Side-chain changes in an antibody Fv directed at clostridial HPr

An aspartate in an acidic stretch of helix marks this site on the phosphocarrier protein HPr from Clostridia. In the starting antibody Fv, it pairs with one arginine from the heavy chain (HC) and one from the light chain (LC). All structures and outcomes here are computed predictions, untested by experiment.

Target sequence: MVSEKVIVLNPTGLHARPAAQLIKTAAQFKSHIIISKDNQQGSAKSLIALLGLGIRQGTEITVMAEGPDEEDALSSLIELIRSGFGELKSY

Starting Fv: VH: EVQLVESGGGLVQPKGSLKLSCAASGFTFSSNAMNWVRQAPGKGLEWVARISSKRFNYVTYYADSVKDRFTISRDDSQSMLYLQMNNLKTEDTAMYYCVRIPYTYWGQGTSVTVSS VL: DIQMTQSPASLSASVGETVTITCRASGNIKNYLAWFQQKQGKSPQLLVYNANNLADGVPSRFSGSGSGTQYSLKINSLQPEDFGSYYCQHRDNKSSTFGGGTKLEIK

Computed backbone of the complex, before any changes:
Amino acid sequence: MVSEKVIVLNPTGLHARPAAQLIKTAAQFKSHIIISKDNQQGSAKSLIALLGLGIRQGTEITVMAEGPDEEDALSSLIELIRSGFGELKSY
Amino acid sequence: EVQLVESGGGLVQPKGSLKLSCAASGFTFSSNAMNWVRQAPGKGLEWVARISSKRFNYVTYYADSVKDRFTISRDDSQSMLYLQMNNLKTEDTAMYYCVRIPYTYWGQGTSVTVSS
Amino acid sequence: DIQMTQSPASLSASVGETVTITCRASGNIKNYLAWFQQKQGKSPQLLVYNANNLADGVPSRFSGSGSGTQYSLKINSLQPEDFGSYYCQHRDNKSSTFGGGTKLEIK
């Protein structure tokens, strides 16, 4: 199991379109991927779970991955989040 | 858009050396594990080497067929991936591809021919 | 290390036929298997990941199935653009292993 904290930088946070992008990326990995905010968590592969976390610009979240590709999964998700989902200038 | 461009291939004699390069753009290079995959003429795909990202401390892995002869390395400041190939054999003749994880981004390849 | 045995090595079929390519792993790979298509002179392209998920843009006539050590790629209603080579792949955070490949030729 691997994890990292990251601050959500894009103006809309994990609203529907950024959440859909995150799910699409997460679906490429076999690992279980969990997003945590405070004491609440949800699967990175579930739109309803992600929207339910209420993640906005400036929110610190923890991304956790566990499985045979956990390192690649964590790296890909962290980089997508840090890139701002196309709502920031190019990375 | 993600781009991977290999270079440095060519004709080399057995026991010679060659260094391949892959220039990466369109993504944060330092955050991605990188691989070399090769394909001998008329043959299938063979994984060669992997180097992990900065987060995972640049750990390297090699196929048994190239272990101790090839060295994968990276320069994150230049967004470059390298493959140093030493003590080359005719069996190393192949097209060499640079590949980003997940395996959805492949370069066009650079050709290496090891022949007397 | 996991070994991947792919069959058949070559296959000829007519447009409109259904074909099946198989891969057998030397141990349980728990559906962590991908399928790639490689057209002549081109780099490989991902078709299927995690055994049964189609990659973006892949026509629905392609499907993957299997579990444990036995996996299959099925192409329904074969089209002229489907000829080329196909490879299965297992990978983890350390290494990757490809099957030997299947060359699909259209009659």

Numbering is sequential along each chain and follows no antibody scheme. Binder residues carry an HC or LC label, and unlabelled residues belong to HPr. The parent is the best design at each point.

Mutant 1. HC F27M and I101F are combined with LC Y49S and N50D. HC Phe27 has no steady contact, HC Ile101 rests on Asp72, LC Tyr49 covers Ala27 and Gln28, and LC Asn50 skims Ala27 through Lys30. Following these changes, predicted binding is greatly reduced. The complex cannot be placed reliably, so no contact explains the loss.

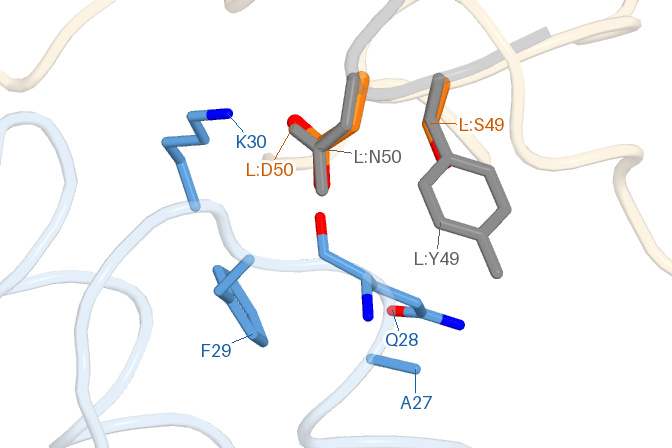
LC N50D and Y49S are shown with old side chains in gray, new ones in orange, and target Ala27, Gln28, Phe29 and Lys30 in blue. Each close-up shows one of several predicted models, with close polar atoms joined by dashes; some don't hold up in repeat predictions, and the text doesn't count them.

Mutant 2. HC F27L and I101L replace a phenylalanine without steady contact and the isoleucine lying against Asp72. Applied to the parent, they yield a binder predicted to be about equivalent, and are not kept. HC Leu27 makes no steady contact either and HC Leu101 only grazes Asp72, suggesting that close packing there contributes little.

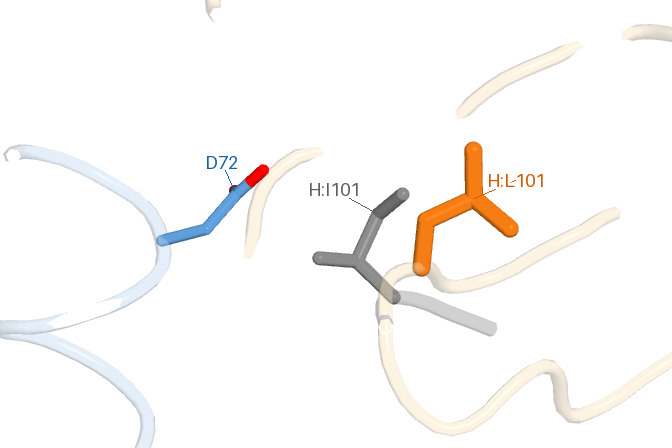
HC I101L is shown beside Asp72.

Mutant 3. HC S31E accompanies LC K30D, N93D and S96A. HC Ser31 brushes Ser75 and Glu79, LC Lys30 brushes the target's Lys30, LC Asn93 engages Pro68, Asp69 and Glu71, and LC Ser96 has no steady partner. Predicted binding strength is higher than for the parent, which this mutant replaces. HC Glu31 forms a salt bridge with Arg82 and LC Asp30 with Lys30, each adding a backbone hydrogen bond. LC Asp93 hydrogen-bonds to the backbone of Glu70, Glu71 and Asp72, despite nearby like charges. Better matching of the two basic target residues probably helps, although no change is isolated.

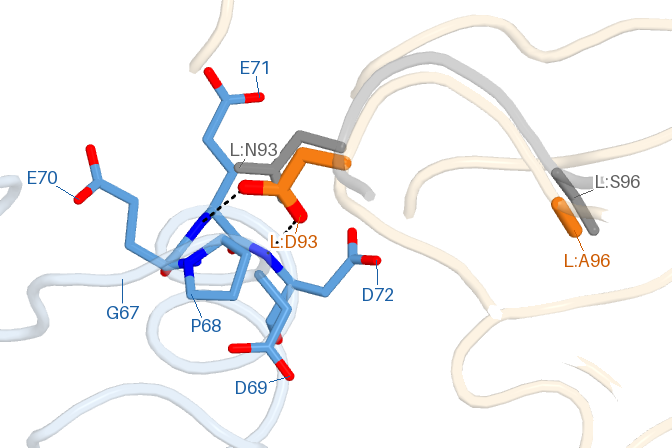
LC N93D and S96A are shown with Gly67 through Asp72.

Mutant 4. HC S53Y enlarges a serine in light contact with Ser75, and LC N50G removes a side chain hydrogen-bonded to the Ala27 backbone. Following these changes, predicted binding falls sharply. No dependable binding geometry emerges, so crowding by the tyrosine and loss of the hydrogen bond remain conjectures.

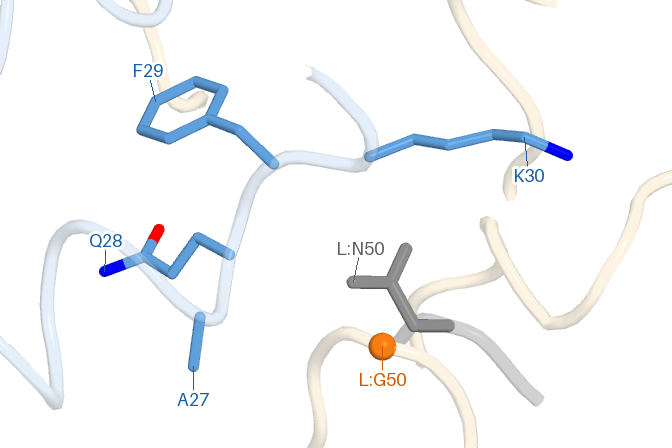
LC N50G is shown with Ala27 through Lys30.

Mutant 5. HC F56L replaces the ring lying on Val2 and Glu71, and LC D93V replaces the aspartate bonded to the backbone of Glu70 through Asp72. Together they yield a much looser predicted binder. Its placement is too uncertain to show which change is responsible.

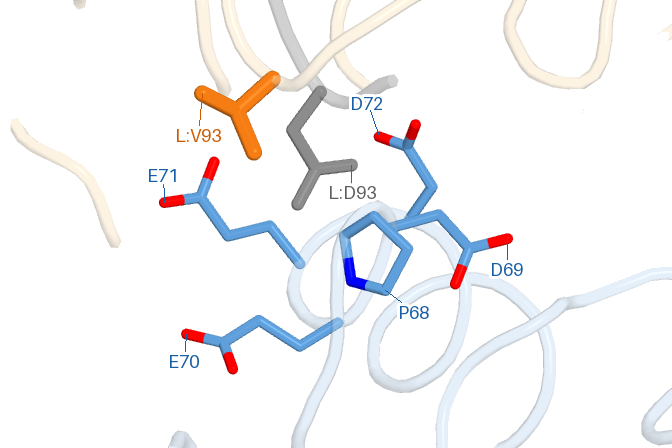
LC D93V is shown with Pro68 through Asp72.

Mutant 6. HC R50K and S53Y join the reversion LC D93N. HC Arg50 forms a salt bridge with Asp72, HC Ser53 grazes Ser75, and LC Asp93 holds the backbone of the acidic stretch. Computed binding strength is far lower than for the parent, and the contacts cannot be resolved. HC S53Y is shared with mutant 4 and is therefore suspect, though lysine may also fail to reproduce arginine's pairing geometry.

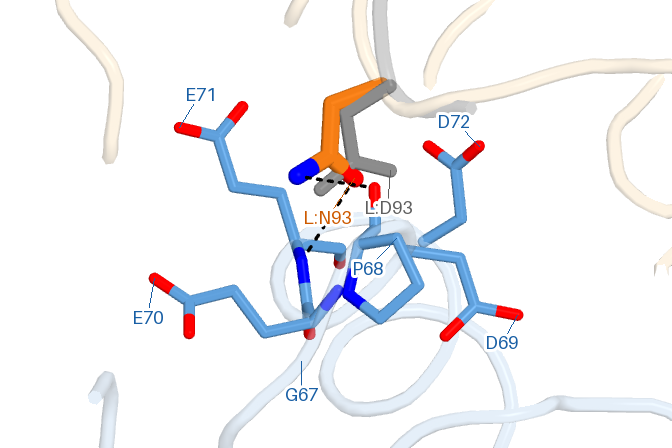
LC D93N is shown with Gly67 through Asp72.

Mutant 7. HC T28Y alters a residue whose backbone bonds to Glu79, and LC N31Q lengthens one that just reaches Lys30. Following these changes, predicted binding is essentially unaltered, and the parent stays. HC Tyr28 keeps the bond and lies across Glu79, Arg82, Ser83 and Tyr91, while LC Gln31 remains marginal. The added contact brings no evident gain.

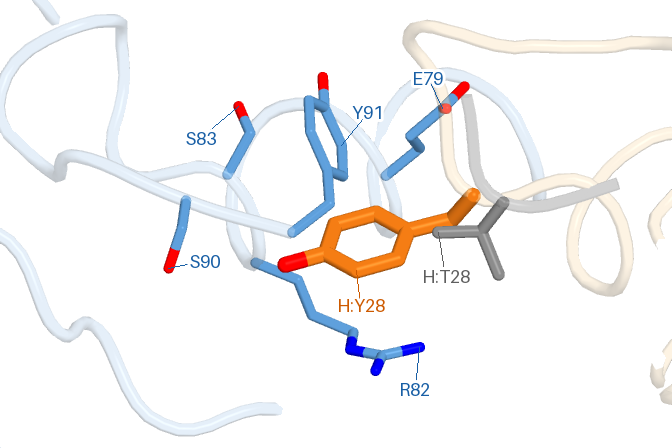
HC T28Y is shown with Glu79, Arg82, Ser83 and Tyr91.

Mutant 8. HC N32L replaces an asparagine hydrogen-bonded to Glu79, and HC I101A trims the side chain resting on Asp72. The pair yields a much tighter predicted binder, which becomes the parent. HC Leu32 settles against Ser75 and Ser76, while HC Ala101 scarcely reaches Asp72. HC Arg55 gains contact with Leu74 and LC Asn50 with Lys30, although LC Tyr32 releases Asp69 and LC Asp30 loses its backbone bond. Leucine plausibly fills the space over the small serines while alanine relieves crowding, but their contributions cannot be separated.

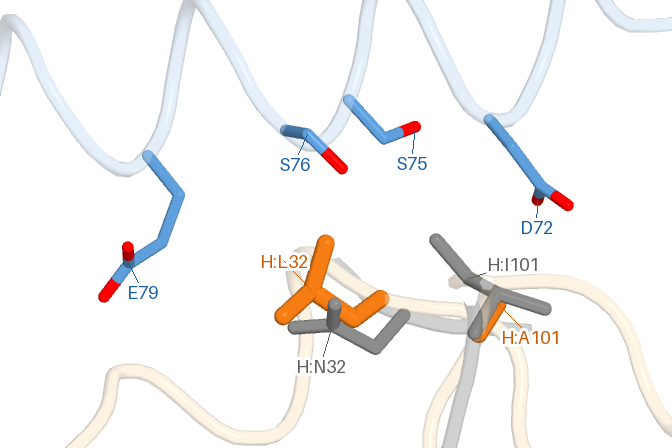
HC N32L and I101A are shown with Asp72, Ser75, Ser76 and Glu79.

Mutant 9. HC F56I is combined with LC D30N, Y49R and N50D. HC Phe56 covers Val2 and Glu71, LC Asp30 now only brushes Lys30, LC Tyr49 lies on Ala27 and Gln28, and LC Asn50 engages Lys30 and the Ala27 backbone. Predicted binding strength is far below the parent's. HC Ile56 misses Val2, and HC Arg55 no longer packs against Glu4. LC Asp50 loses the Ala27 hydrogen bond, LC Arg49 makes one instead, and LC Asn30 stays marginal. A weaker hold on the strand bearing Val2 and Glu4 may contribute.

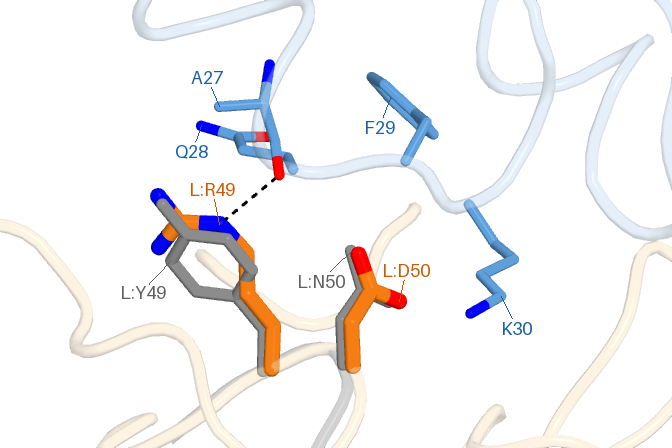
LC N50D and Y49R are shown with Ala27 through Lys30.

Mutant 10. HC T28F and T104I accompany LC D93R. HC Thr28 contacts Glu79, HC Thr104 grazes Gln28, and LC Asp93 bonds to the backbone of the acidic stretch. Following these changes, predicted binding is enhanced, and all three are carried forward. HC Phe28 spreads over Glu79, Arg82 and Ser83, HC Ile104 rests on Gln28, and LC Asp30 regains its bonds to Lys30. LC Arg93 makes only glancing contacts, and HC Arg55 leaves Leu74 and Ser75. Added nonpolar packing and reduced charge repulsion may outweigh the lost hydrogen bonds.

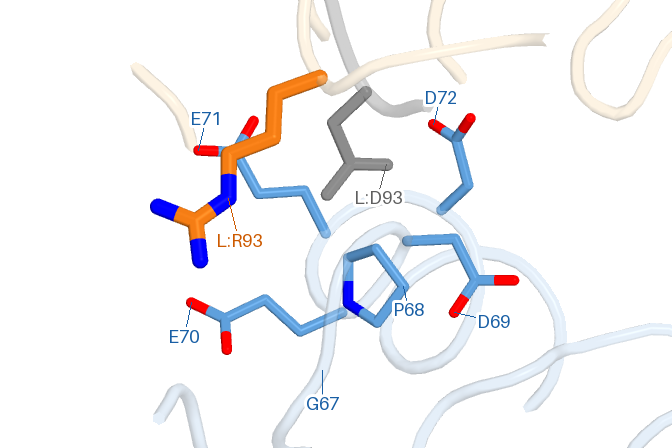
LC D93R is shown with Gly67 through Asp72.

Mutant 11. HC L32I reshapes the leucine spanning Ser75, Ser76 and Glu79, and HC S53N extends the serine near Ser75. Predicted binding strength seems level with the parent, which is retained. HC Ile32 keeps only Glu79, while HC Asn53 and HC Arg55 gain hydrogen bonds to Ser75. The new bonds may offset the lost packing.

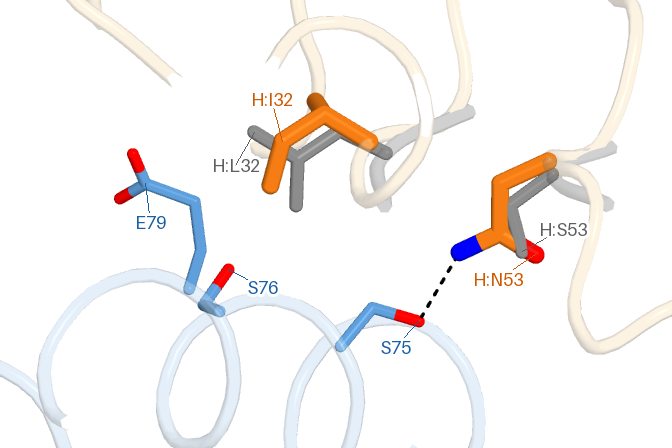
HC L32I and S53N are shown with Ser75, Ser76 and Glu79.

Mutant 12. HC F56V shrinks the residue on Val2 and Glu71, and HC P102R replaces the proline against Phe29. Applied to the parent, they yield a far looser predicted binder. HC Arg102 keeps Phe29 and bonds to Gln28, but HC Val56 loses Val2, HC Ile104 loses Gln28, HC Leu32 loses Ser76, and the LC Asp30 salt bridge breaks. Such scattered losses suggest that the Fv sits less snugly overall.

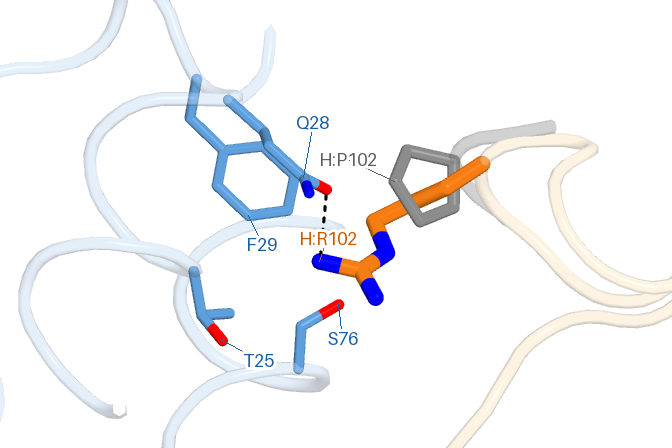
HC P102R is shown with Thr25, Gln28, Phe29 and Ser76.

Mutant 13. The changes are HC F28D, S30D, E31D and R55N. HC Phe28 covers Glu79, Arg82 and Ser83, HC Ser30 has no steady partner, HC Glu31 pairs with Arg82, and HC Arg55 pairs with Glu4 and touches Ile78. Following these changes, predicted binding is strongly reduced. HC Asp31 preserves its salt bridge, but HC Asp28 retains only the backbone bond, HC Asp30 finds no partner, and HC Asn55 loses the Glu4 bridge. Lost contacts and extra negative charge facing an acidic surface are likely causes.

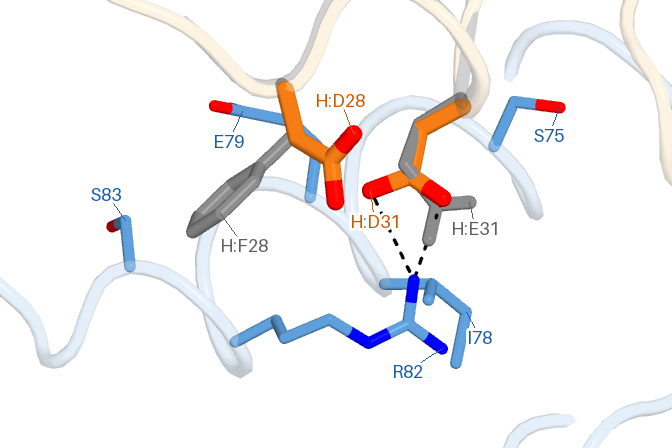
HC E31D and F28D are shown with Ser75, Ile78, Glu79, Arg82 and Ser83.

Mutant 14. The reversions HC F28T and LC R93D come with HC A33G and A101S. HC Phe28 lies along the helix at Glu79, HC Ala33 and HC Ala101 graze Asp72, and LC Arg93 skims Gly67, Pro68 and Glu70. Modelled binding strength is much lower than for the parent. HC Thr28 lacks the ring's packing, HC Gly33 loses contact, and HC Ser101 remains peripheral. LC Asp93 recovers its hydrogen bonds, again beside like charges, which apparently does not compensate.

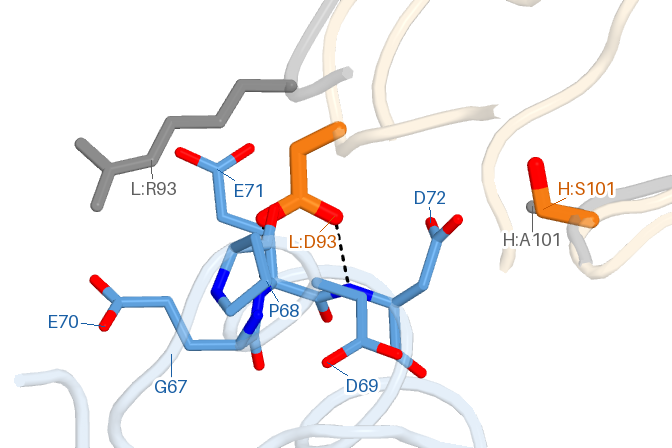
LC R93D and HC A101S are shown with Gly67 through Asp72.

Mutant 15. HC R55G and F56M replace the arginine on Glu4 and Ile78 and the phenylalanine on Val2 and Glu71. They yield a binder expected to be much looser. HC Met56 keeps both partners, whereas HC Gly55 has none, and HC Glu31 now lies close to Glu4. Loss of the arginine, which may also buffer these two acids, is the likelier cause.

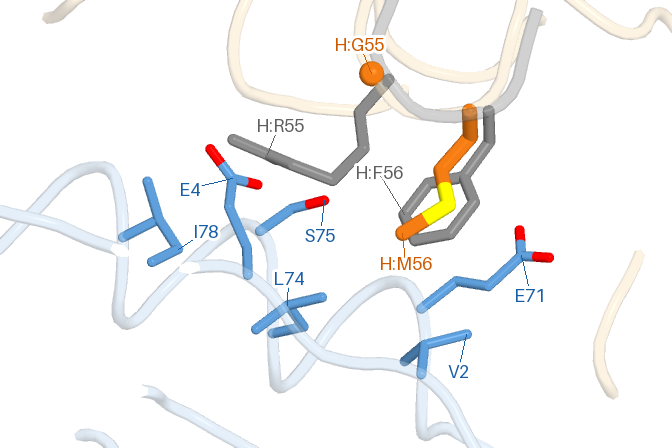
HC F56M and R55G are shown with Val2, Glu4, Glu71 and Ile78.

Mutant 16. HC F27L, F28Y, F56I and P102S are made together. HC Phe27 grazes Glu79, HC Phe28 covers Glu79, Arg82 and Ser83, HC Phe56 covers Val2 and Glu71, and HC Pro102 meets Phe29. Following these changes, predicted binding drops steeply. HC Leu27 and HC Ser102 keep the old contacts. HC Tyr28 bonds to the Arg82 backbone but loses Ser83 and the Glu79 hydrogen bond, HC Ile56 misses Val2, and HC Leu32 leaves Ser76 and Glu79. New salt bridges to Glu71 and Glu79 seem unable to replace this packing.

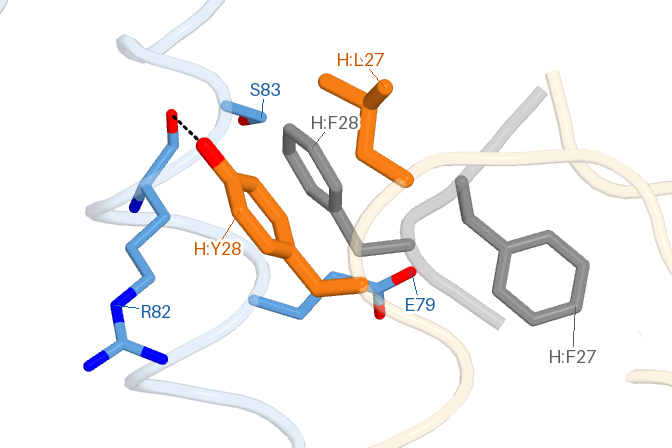
HC F28Y and F27L are shown with Glu79, Arg82 and Ser83.

Mutant 17. HC F28W, L32P and A33E join LC Y49M. HC Phe28 and HC Leu32 line the helix between Ser75 and Ser83, HC Ala33 grazes Asp72, and LC Tyr49 covers Ala27 and Gln28. Predicted binding strength is far lower than for the parent. HC Pro32 has no steady contact, HC Trp28 loses Ser83, and LC Met49 loses Ala27. HC Glu33 sits beside Glu71 and Asp72, and the HC Arg50 salt bridge disappears. Repulsion and lost packing probably both contribute.

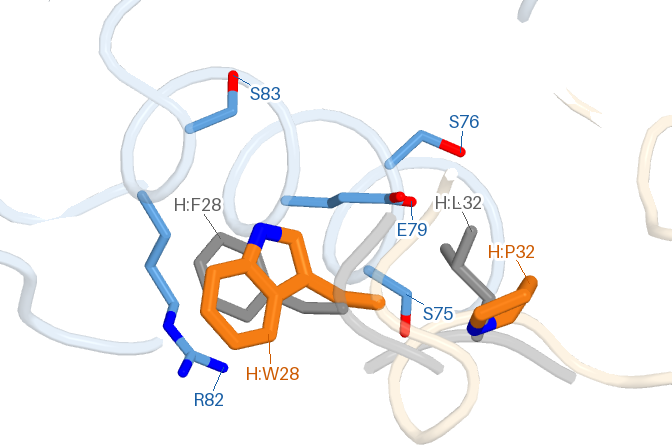
HC F28W and L32P are shown with Ser75, Ser76, Glu79, Arg82 and Ser83.

The best design is mutant 10, which has a confidently modelled interface and is predicted to bind far better than the starting Fv. It carries HC T28F, S31E, N32L, I101A and T104I, with LC K30D, N93R and S96A.

Final Fv: VH: EVQLVESGGGLVQPKGSLKLSCAASGFFFSELAMNWVRQAPGKGLEWVARISSKRFNYVTYYADSVKDRFTISRDDSQSMLYLQMNNLKTEDTAMYYCVRAPYIYWGQGTSVTVSS VL: DIQMTQSPASLSASVGETVTITCRASGNIDNYLAWFQQKQGKSPQLLVYNANNLADGVPSRFSGSGSGTQYSLKINSLQPEDFGSYYCQHRDRKSATFGGGTKLEIK

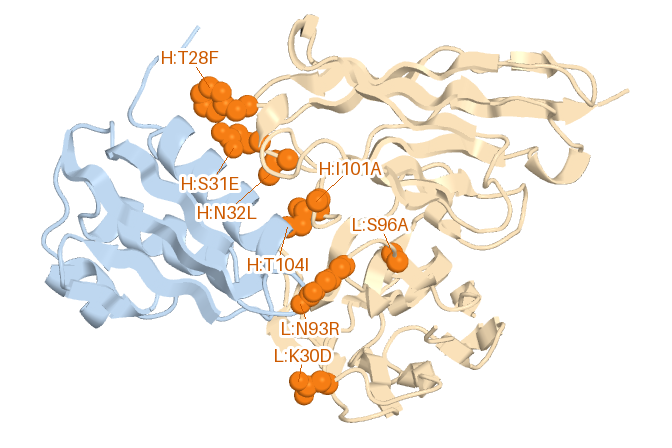
The final complex is shown with HPr in pale blue, the Fv in pale orange, and side chains that differ from the start as orange spheres.

The predictions favor local charge matching: HC Arg50 for Asp72, HC Arg55 for Glu4, HC Glu31 for Arg82, LC Asp30 for Lys30, and LC Asp56 for Lys24. Around these pairs they favor nonpolar packing, even on polar target residues. HC Phe28 and HC Leu32 line the helix from Ser75 to Ser83, HC Phe56 reaches Val2, and HC Pro102, HC Ile104 and LC Tyr49 cover Ala27 through Phe29. An amide at LC 50 bonds to the Ala27 backbone, and a small residue at HC 101 works well alongside HC Leu32.

The predictions disfavor acids close to Glu71 and Asp72, removal of HC Arg55, short branched residues at HC 56, tyrosine at HC 53, proline at HC 32, and replacement of LC Tyr49 or LC Asn50. Because every mutant combines changes, each preference is an inference. Overall, the predictions favor preserving matched charges and broad packing over adding hydrogen bonds at their expense.